Q: The target is a YdhG-like domain-containing protein, with this sequence: MATEPGDADVEAYVAAVEHPVRRRDAQRLLDLMGRISDERPRMWGSSIVGFGQYHYRYPSGREGDGPTASFSPRKAAITVYLPDGVGPHADELARLGAHTTGKGCLYLKDLDAVDLRVLEGIVRSSYETVTDGVFGSRAEG

The starting binder is this nanobody, numbered sequentially along its chain: QVQLVESGGGLVQAGGSLRLSCAASGFTSSVDDAYWYRQAPGKEREWVAAIFDDGGDTEYADSVKGRFTISRDNAKNTVYLQMNSLKPEDTAVYYCYVVNGLFYWGQGTQVTVSA

A model of the two together, with the target as the first chain:
């Protein structure tokens, strides 16, 4: 379903990424997030590779889903999504290496330029926070 | 409470234009990435367009490339989809989908393109 993870072959998608650094790094994130989540990766839309799933409900009664951990290989950088936001990870981000951020997005141009143990810690912490506390509470308040 | 509300849908003749809006409220900051999806009757919901926080880069599905433009106004925390040269095949409910830490879906707005 377009509102849910699709059945598209994630391995084929990653293998087709044109930019060689993005392709290499997408494979690394597949492995990293697979270890963290113990979930099969699934496509969310055309370019988001996601692991796990959380649910929320707006006051209107609408419900929706998102991947608990996910990334998207872009031309300029690979995006790692942090559903708990970047703020909780400020100390680790200071030790990560080369990156930029949005509010809940971490942008990485080259995983060889970052400490992968630090990155794994950030993603694991985010995954656990979203799994343990965010599900349902965002939907209901 | 977080809320996304799409507006701007309606009935339009083929070749016409519509501008969809997705107003994000209850967020303490502007959204990171934003997407438009659509769902035609009897079909799966499909991705249409994306705008990313990493410099405002955009992407489009092949079926809408050149006709649709996604944009955002961070001061209003609003995402737009300008739809030009509309075709009957564009008939669908259009959904906003945004990232602000979590991923959030809007309620949808109906677009109907008559021949």
């Amino acid at each position: 379903m377009a509102t849910e993870p699709g059945d598209a072959d994630v391995e084929a998608y990653v293998a087709a990424v044109e930019h060689p650094v993005r392709r290499r790094d997408a494979q690394r994130l597949l492995d990293l997030m697979g270890r963290i989540s113990d979930e099969r990766p699934r496509m969310w839309g055309s370019s988001i590779v996601g692991f796990g799933q959380y649910h929320y409900r707006y006051p209107s009664g609408r419900e929706g889903d998102g991947p608990t951990a996910s990334f998207s290989p872009r031309k300029a950088a690979i995006t790692v999504y942090l559903p708990d936001g970047v703020g909780p990870h400020a100390d680790e981000l200071a030790r990560l290496g080369a990156h930029t951020t949005g509010k809940g997005c971490l942008y990485l141009k080259d995983l060889d330029a970052v400490d992968l143990r630090v990155l794994e810690g950030i993603v694991r912490s985010s995954y656990e926070t979203v799994t343990d506390g965010v599900f349902g509470s965002r939907a209901e308040g | 409470q977080v809320q996304l509300v799409e507006s701007g849908g309606g009935l339009v003749q083929a070749g016409g234009s519509l501008r969809l809006s997705c107003a994000a409220s209850g967020f303490t900051s502007s959204v990171d990435d934003a997407y438009w999806y659509r769902q035609a009757p009897g079909k799966e919901r499909e991705w249409v367009a994306a705008i990313f926080d990493d410099g405002g880069d955009t992407e489009y599905a092949d079926s809408v490339k050149g006709r649709f433009t996604i944009s955002r106004d961070n001061a209003k925390n609003t995402v737009y989809l300008q739809m030009n040269s509309l075709k009957p095949e564009d008939t669908a409910v259009y959904y906003c989908y945004v990232v602000n830490g979590l991923f959030y879906w809007g309620q949808g707005t109906q677009v109907t393109v008559s021949a």

A: Every structure and binding outcome here comes from computation rather than measurement.

Q: Does Leu102→Phe, in CDR3, improve the binder's predicted binding?

A: Yes, predicted binding rises sharply. The leucine touches only the target's Tyr54 and Pro83, while the phenylalanine also reaches its Tyr56, Phe135, Arg138 and Ala139. A broad, flat ring probably fills this aromatic-rich patch better. The pose also shifts, and binder Trp105 gains hydrogen bonds to the target's Tyr58 and Asp65. This candidate becomes the reference.

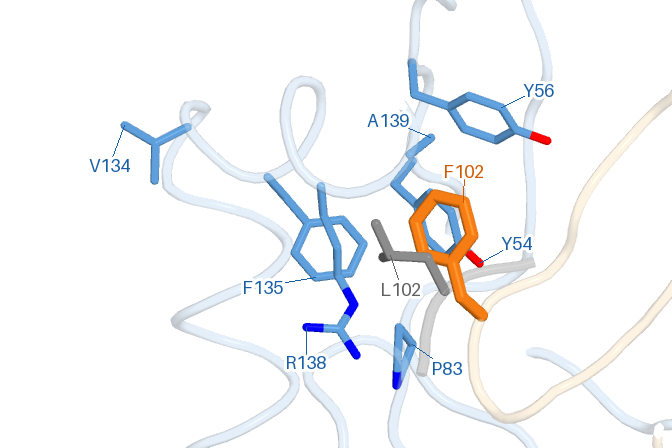
Leu102→Phe, old side chain gray and new orange, with target residues including Tyr54, Pro83 and Phe135 in blue. Each close-up shows one of several predicted models, with close polar atoms joined by dashes; only those that persist from model to model count as bonds in the text.

Q: What is the predicted effect of Ala50→Gly in CDR2 with Gly101→Ser in CDR3?

A: Decline, and a large one. Position 50 loses its faint contact with the target's Ser46, while Ser101, like the glycine, only grazes the area around target Pro83. The pose moves, separating binder Asp57 from target Lys75 and binder Phe102 from target Tyr56. The loop may need glycine's flexibility at 101, but either edit could be responsible. The reference stays.

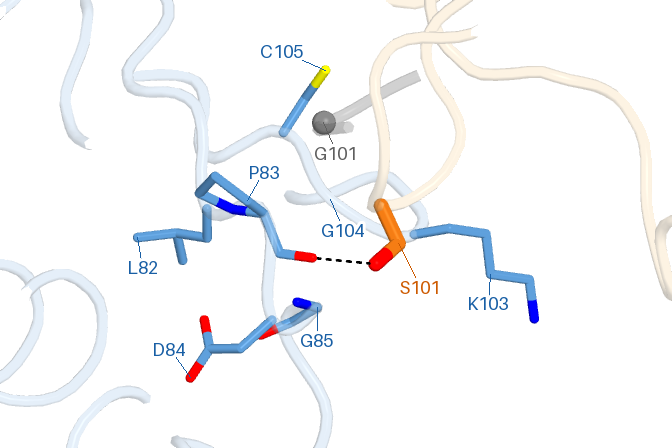
Gly101→Ser near the target's Leu82, Pro83 and Gly104.

Q: Is Tyr35→Asp in CDR1, together with Gly101→Glu, tolerated without loss of predicted affinity?

A: No, much of it is lost, and no reliable pose emerges. In the reference, binder Tyr35 rests against the target's Gly45 and Ile48, and Gly101 lies near its Leu82 and Pro83. Putting charges beside such nonpolar surfaces is plausibly costly. Neither edit is kept.

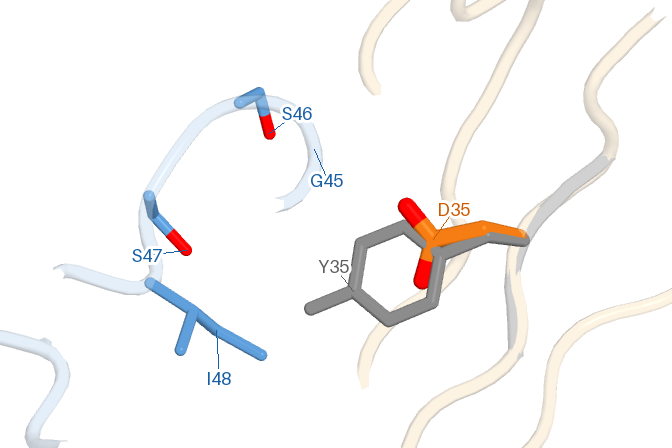
Tyr35→Asp, laid onto the reference pose, by the target's Gly45 and Ile48.

Q: Should Ser30→Asp with Asp33→Ser, both in CDR1, be avoided?

A: No, the pair boosts predicted binding. Position 30 has no stable contact before or after. Ser33 gives up the aspartate's salt bridge to target Arg74 and hydrogen bond to target Tyr81, but binder Asp32 takes over both and also packs against that tyrosine. One acid may fit here better than two adjacent ones, though Asp30 could contribute too. Both edits enter the reference.

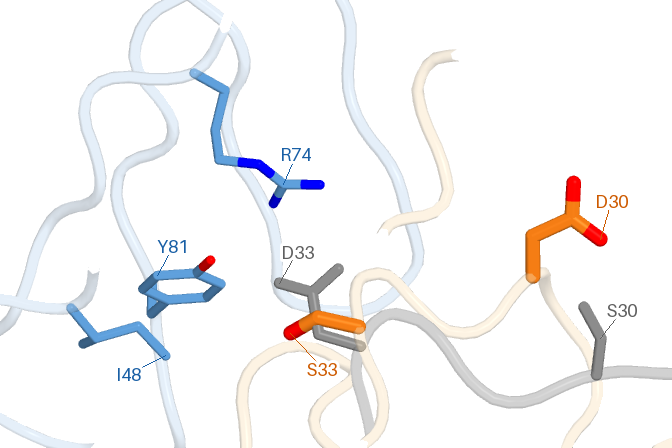
Asp33→Ser and Ser30→Asp, with the target's Ile48, Arg74 and Tyr81.

Q: Might a candidate with Asn100→Ala and Tyr104→Asn, in CDR3, be expected to bind more poorly?

A: Yes, far poorer binding is expected, with no dependable pose. In the reference, binder Asn100 hydrogen-bonds to target Gly104, backbone to backbone, and binder Tyr104 just brushes the target's Tyr56 and Tyr58. Alanine could make the same backbone bond, so these contacts hardly explain the drop. The loop's own shape may suffer. The reference stands.

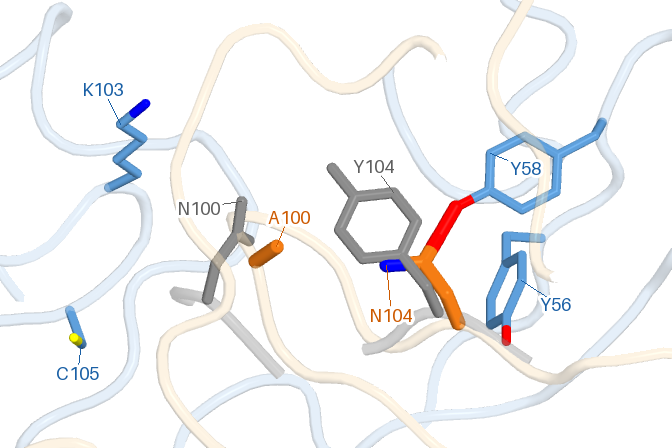
Tyr104→Asn and Asn100→Ala, with the target's Tyr56, Tyr58, Lys103 and Cys105.

Q: Does Asp32→Asn in CDR1 with Phe52→Tyr in CDR2 make the modelled binding better?

A: No, it is much worse, and the binder cannot be placed with confidence. Its Asp32 forms a salt bridge with target Arg74 and hydrogen bonds with target Tyr81 and Tyr107, while its Phe52 lies against the same arginine. Asparagine keeps the shape but loses the charge, a plausible cause, although the added hydroxyl at 52 may also interfere. Both edits are dropped.

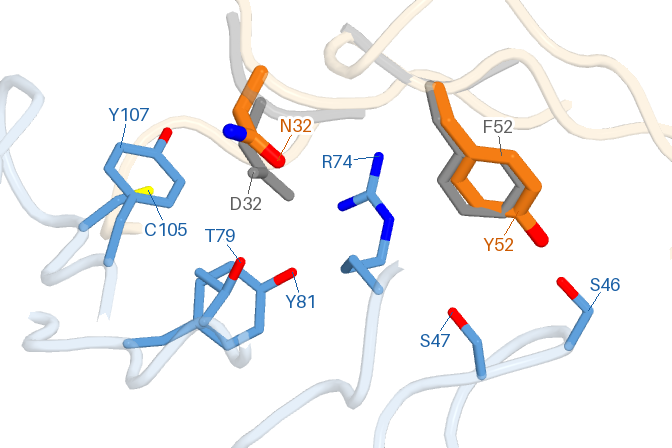
Asp32→Asn and Phe52→Tyr, laid onto the reference pose, near the target's Arg74, Tyr81 and Tyr107.

Q: What verdict describes the predicted consequence of Ala34→Ser in CDR1 plus Gly55→Asp in CDR2?

A: Improvement. Position 34 makes no steady contact either way. Position 55 goes from none to salt bridges with the target's Arg74 and Lys75, although binder Asp32 loses its own bridge to Arg74. An acid suits this positive loop and may explain the gain, but a structural effect of Ser34 cannot be excluded. The reference takes both.

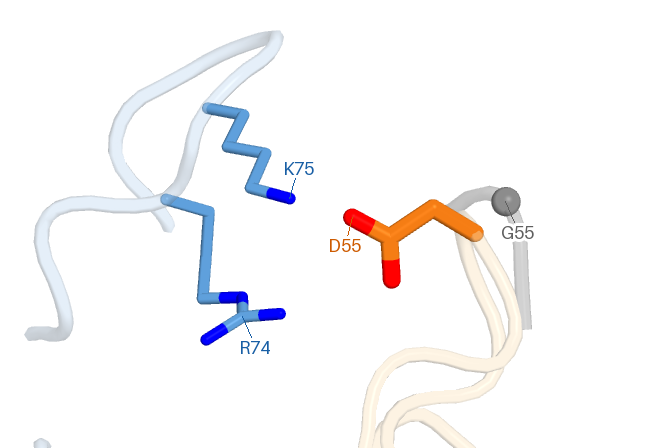
Gly55→Asp beside the target's Arg74 and Lys75.

Q: Are Asp30→Tyr, Asp57→Leu, Phe103→Arg and Tyr104→Ile, across all three CDRs, tolerated together?

A: No, predicted affinity falls steeply and no trustworthy pose remains. In the reference, binder Asp30 touches the target's Gly102 and Lys103, Asp57 pairs with target Lys75, and Tyr104 makes only light contacts. Binder Phe103 nestles among the target's Trp44, Ile48, Gly66 and Pro67. Arginine seems ill suited to that hydrophobic pocket, and leucine cannot form a salt bridge, but blame cannot be assigned among four edits. None is kept.

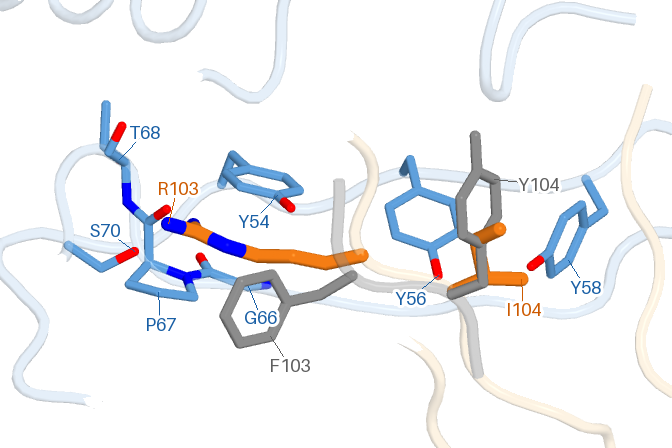
Phe103→Arg and Tyr104→Ile, laid onto the reference pose, near the target's Tyr54, Tyr56, Gly66 and Pro67.

Q: Should the combination of Asp30→Gln, Phe52→Gln, Asp57→Tyr and Phe103→Trp be avoided?

A: Yes, predicted binding drops a long way. Gln30 and Tyr57 lose the aspartates' contacts, including those with target Lys103 and Lys75. Gln52 still touches target Arg74 and adds a hydrogen bond to target Ser47. Trp103 occupies the same pocket as the phenylalanine but loses a backbone hydrogen bond to target Tyr54. The missing acids, the larger ring or both could account for this. The reference is unchanged.

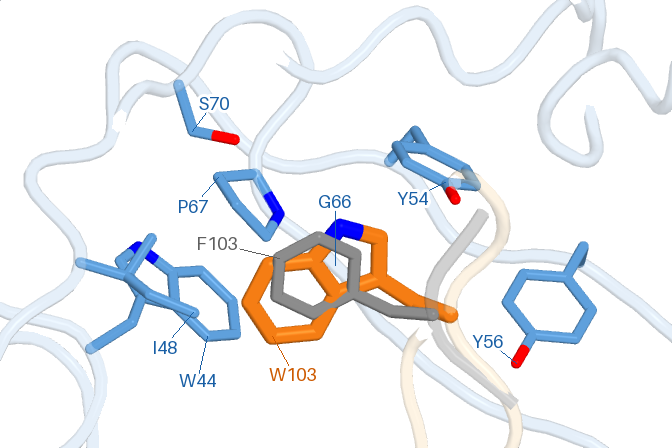
Phe103→Trp among the target's Trp44, Ile48, Tyr54 and Pro67.

Q: Might Phe102→Leu, on its own, be expected to weaken binding?

A: Yes, much weaker binding is expected. Leucine holds on to the target's Pro83 but loses its Tyr54, Tyr56, Phe135 and Arg138, and neighbouring binder Phe103 loses contact with target Trp44. This reversal supports the idea that the patch needs the ring's reach. Phe102 stays.

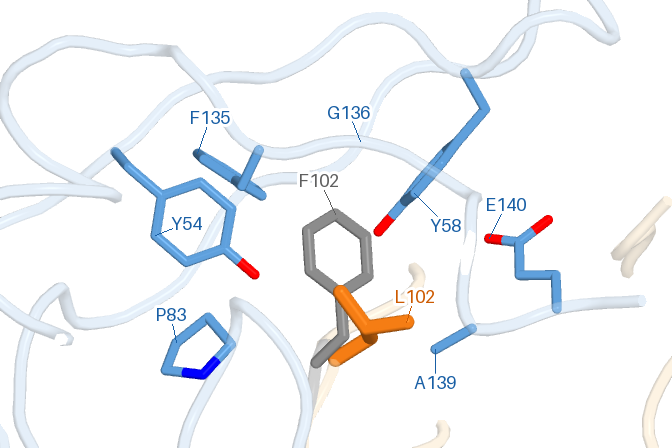
Phe102→Leu, with the target's Tyr54, Pro83 and Phe135.

Q: Does Gly56→Ser in CDR2 with Asn100→Asp in CDR3 raise predicted binding?

A: No, it stays about the same. Binder position 56 has no steady contact in either form. Asp100 keeps the backbone bond to target Gly104 and adds a salt bridge to target Arg138. Meanwhile, binder Asp32 replaces Asp55 in bridging to target Arg74. An extra salt bridge need not bring a net gain, perhaps because the charges give up contact with water. The reference stays.

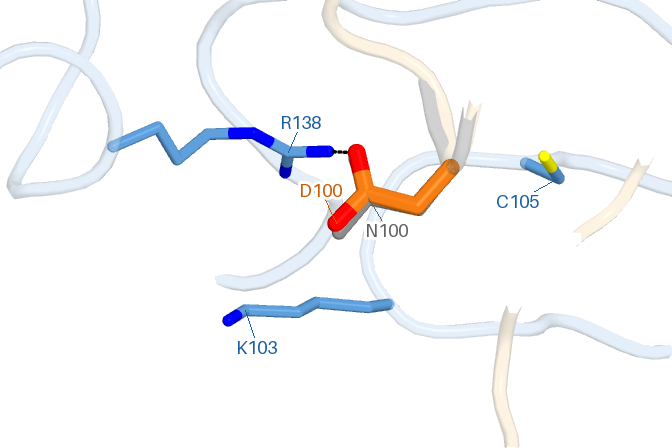
Asn100→Asp near the target's Lys103, Cys105 and Arg138.

Q: What is predicted for Val31→Ile, Phe52→Ala, Tyr97→Leu and Asn100→Asp together?

A: Improvement. Ile31, like the valine, makes no stable contact. Ala52 only skims target Arg74, where the ring had packed, and Leu97 loses faint contacts with the target's Trp44 and Asp65. Asp100 again pairs with target Arg138. Binder Asp32 regains its bridge to Arg74 as binder Asp54 and Asp55 lose theirs. Since Asp100 brought no gain alongside Ser56, the contacts do not single out a cause. All four edits join the reference.

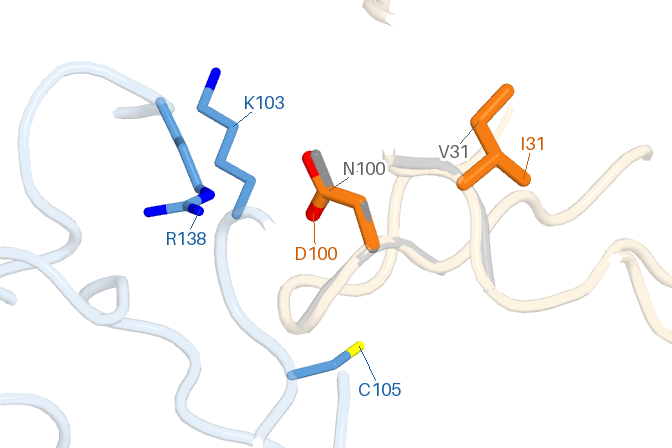
Asn100→Asp and Val31→Ile, with the target's Lys103, Cys105 and Arg138.

Q: Is Ser33→Tyr with Tyr104→Phe tolerated without loss of predicted affinity?

A: No, the predicted loss is large. Tyr33 keeps the serine's hydrogen bond to target Arg74, adds others to target Ser47 and Ser72, and packs against target Ile48. However, Phe104 loses the tyrosine's contact with target Arg138, and binder Trp105 loses packing and a hydrogen bond at target Asp65. The bulk at 33 or the missing hydroxyl at 104 may unsettle CDR3, outweighing the new contacts. Neither edit is kept.

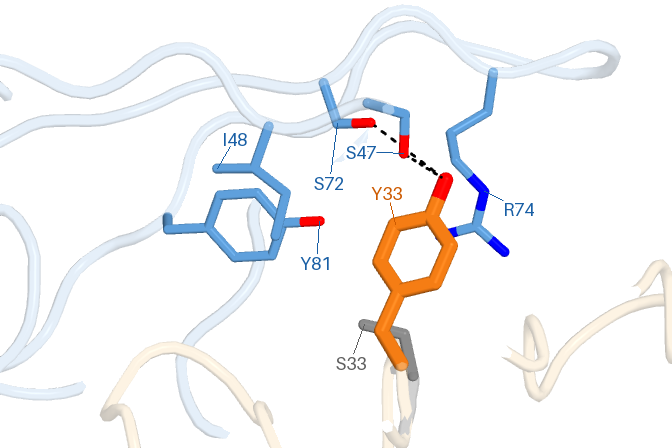
Ser33→Tyr among the target's Ser47, Ile48, Ser72 and Arg74.

Q: Should Val99→Asp with Asp100→Arg, in CDR3, be avoided?

A: Yes, predicted binding drops heavily, leaving no credible pose. In the reference, binder Val99 packs against target Tyr81 and Asp100 pairs with target Arg138. The edits would put a charge against the aromatic ring and set two arginines face to face, and either could be damaging. The reference holds.

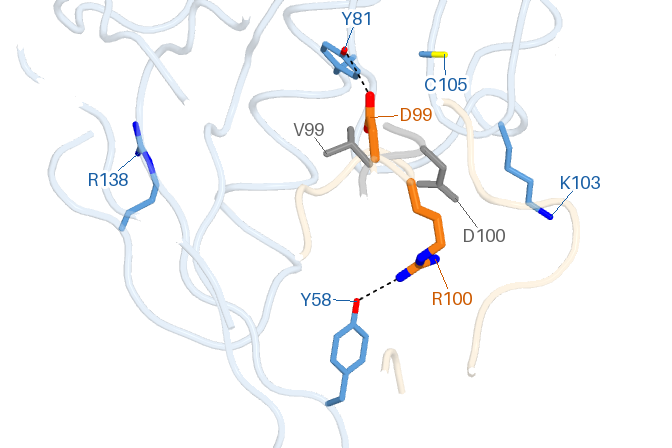
Asp100→Arg and Val99→Asp, with the target's Tyr81, Lys103 and Arg138.

Q: Might a candidate with Tyr35→Asn and Phe102→Ile be expected to bind more poorly?

A: Yes, poorer binding is expected. Asn35 loses the tyrosine's packing on the target's Gly45 and Ile48. Ile102 keeps the target's Pro83, Phe135 and Ala139 but misses its Tyr54, Tyr56 and Arg138, and binder Asp100 loses its backbone bond to target Gly104. Both smaller side chains cover less surface, which probably explains the decline. The reference stays.

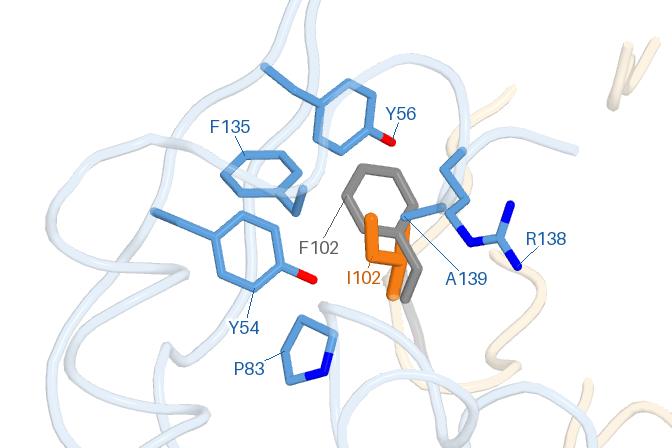
Phe102→Ile, with the target's Tyr54, Tyr56, Pro83 and Phe135.

Q: Which design is best overall?

A: The one carrying Ser30→Asp, Val31→Ile, Asp33→Ser, Ala34→Ser, Phe52→Ala, Gly55→Asp, Tyr97→Leu, Asn100→Asp and Leu102→Phe. It is predicted to bind far better than the starting nanobody, with a confidently modelled interface.

Its sequence is: QVQLVESGGGLVQAGGSLRLSCAASGFTSDIDSSYWYRQAPGKEREWVAAIADDDGDTEYADSVKGRFTISRDNAKNTVYLQMNSLKPEDTAVYYCLVVDGFFYWGQGTQVTVSA

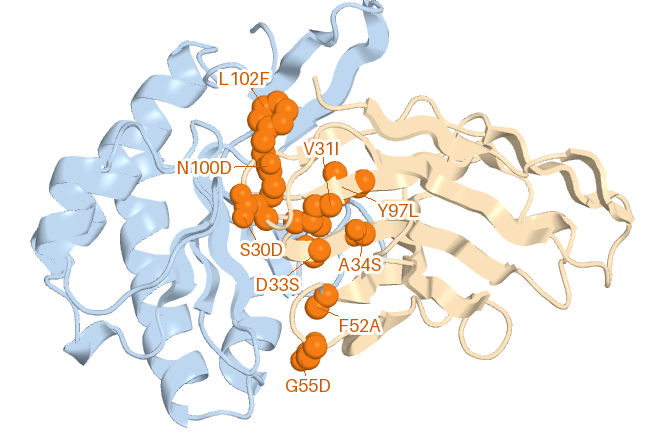
The whole final complex, target pale blue and binder pale orange, with side chains that differ from the start as orange spheres.

Q: What does this target want from a binder?

A: The predictions most clearly favor phenylalanine at binder position 102, spanning the target's Tyr54, Tyr56, Pro83 and Phe135. Beside it, binder Phe103 fills the pocket at target Trp44 and Ile48, and framework Trp105 hydrogen-bonds to target Tyr56, Tyr58 and Asp65. Binder Tyr35 and Val99 add packing on target Ile48 and Tyr81, respectively.

Around this core, they favor acids facing the target's positive residues: binder Asp32 at Arg74, Asp57 at Lys75 and, less decisively, Asp100 at Arg138. Small side chains are accepted at binder positions 33 and 52.

They disfavor leucine at 102 and, on evidence from combined edits only, isoleucine there, charges at 35, 99 or 103, arginine at 100, removing the acids at 32 or 57, and replacing the binder's Gly101 or Tyr104.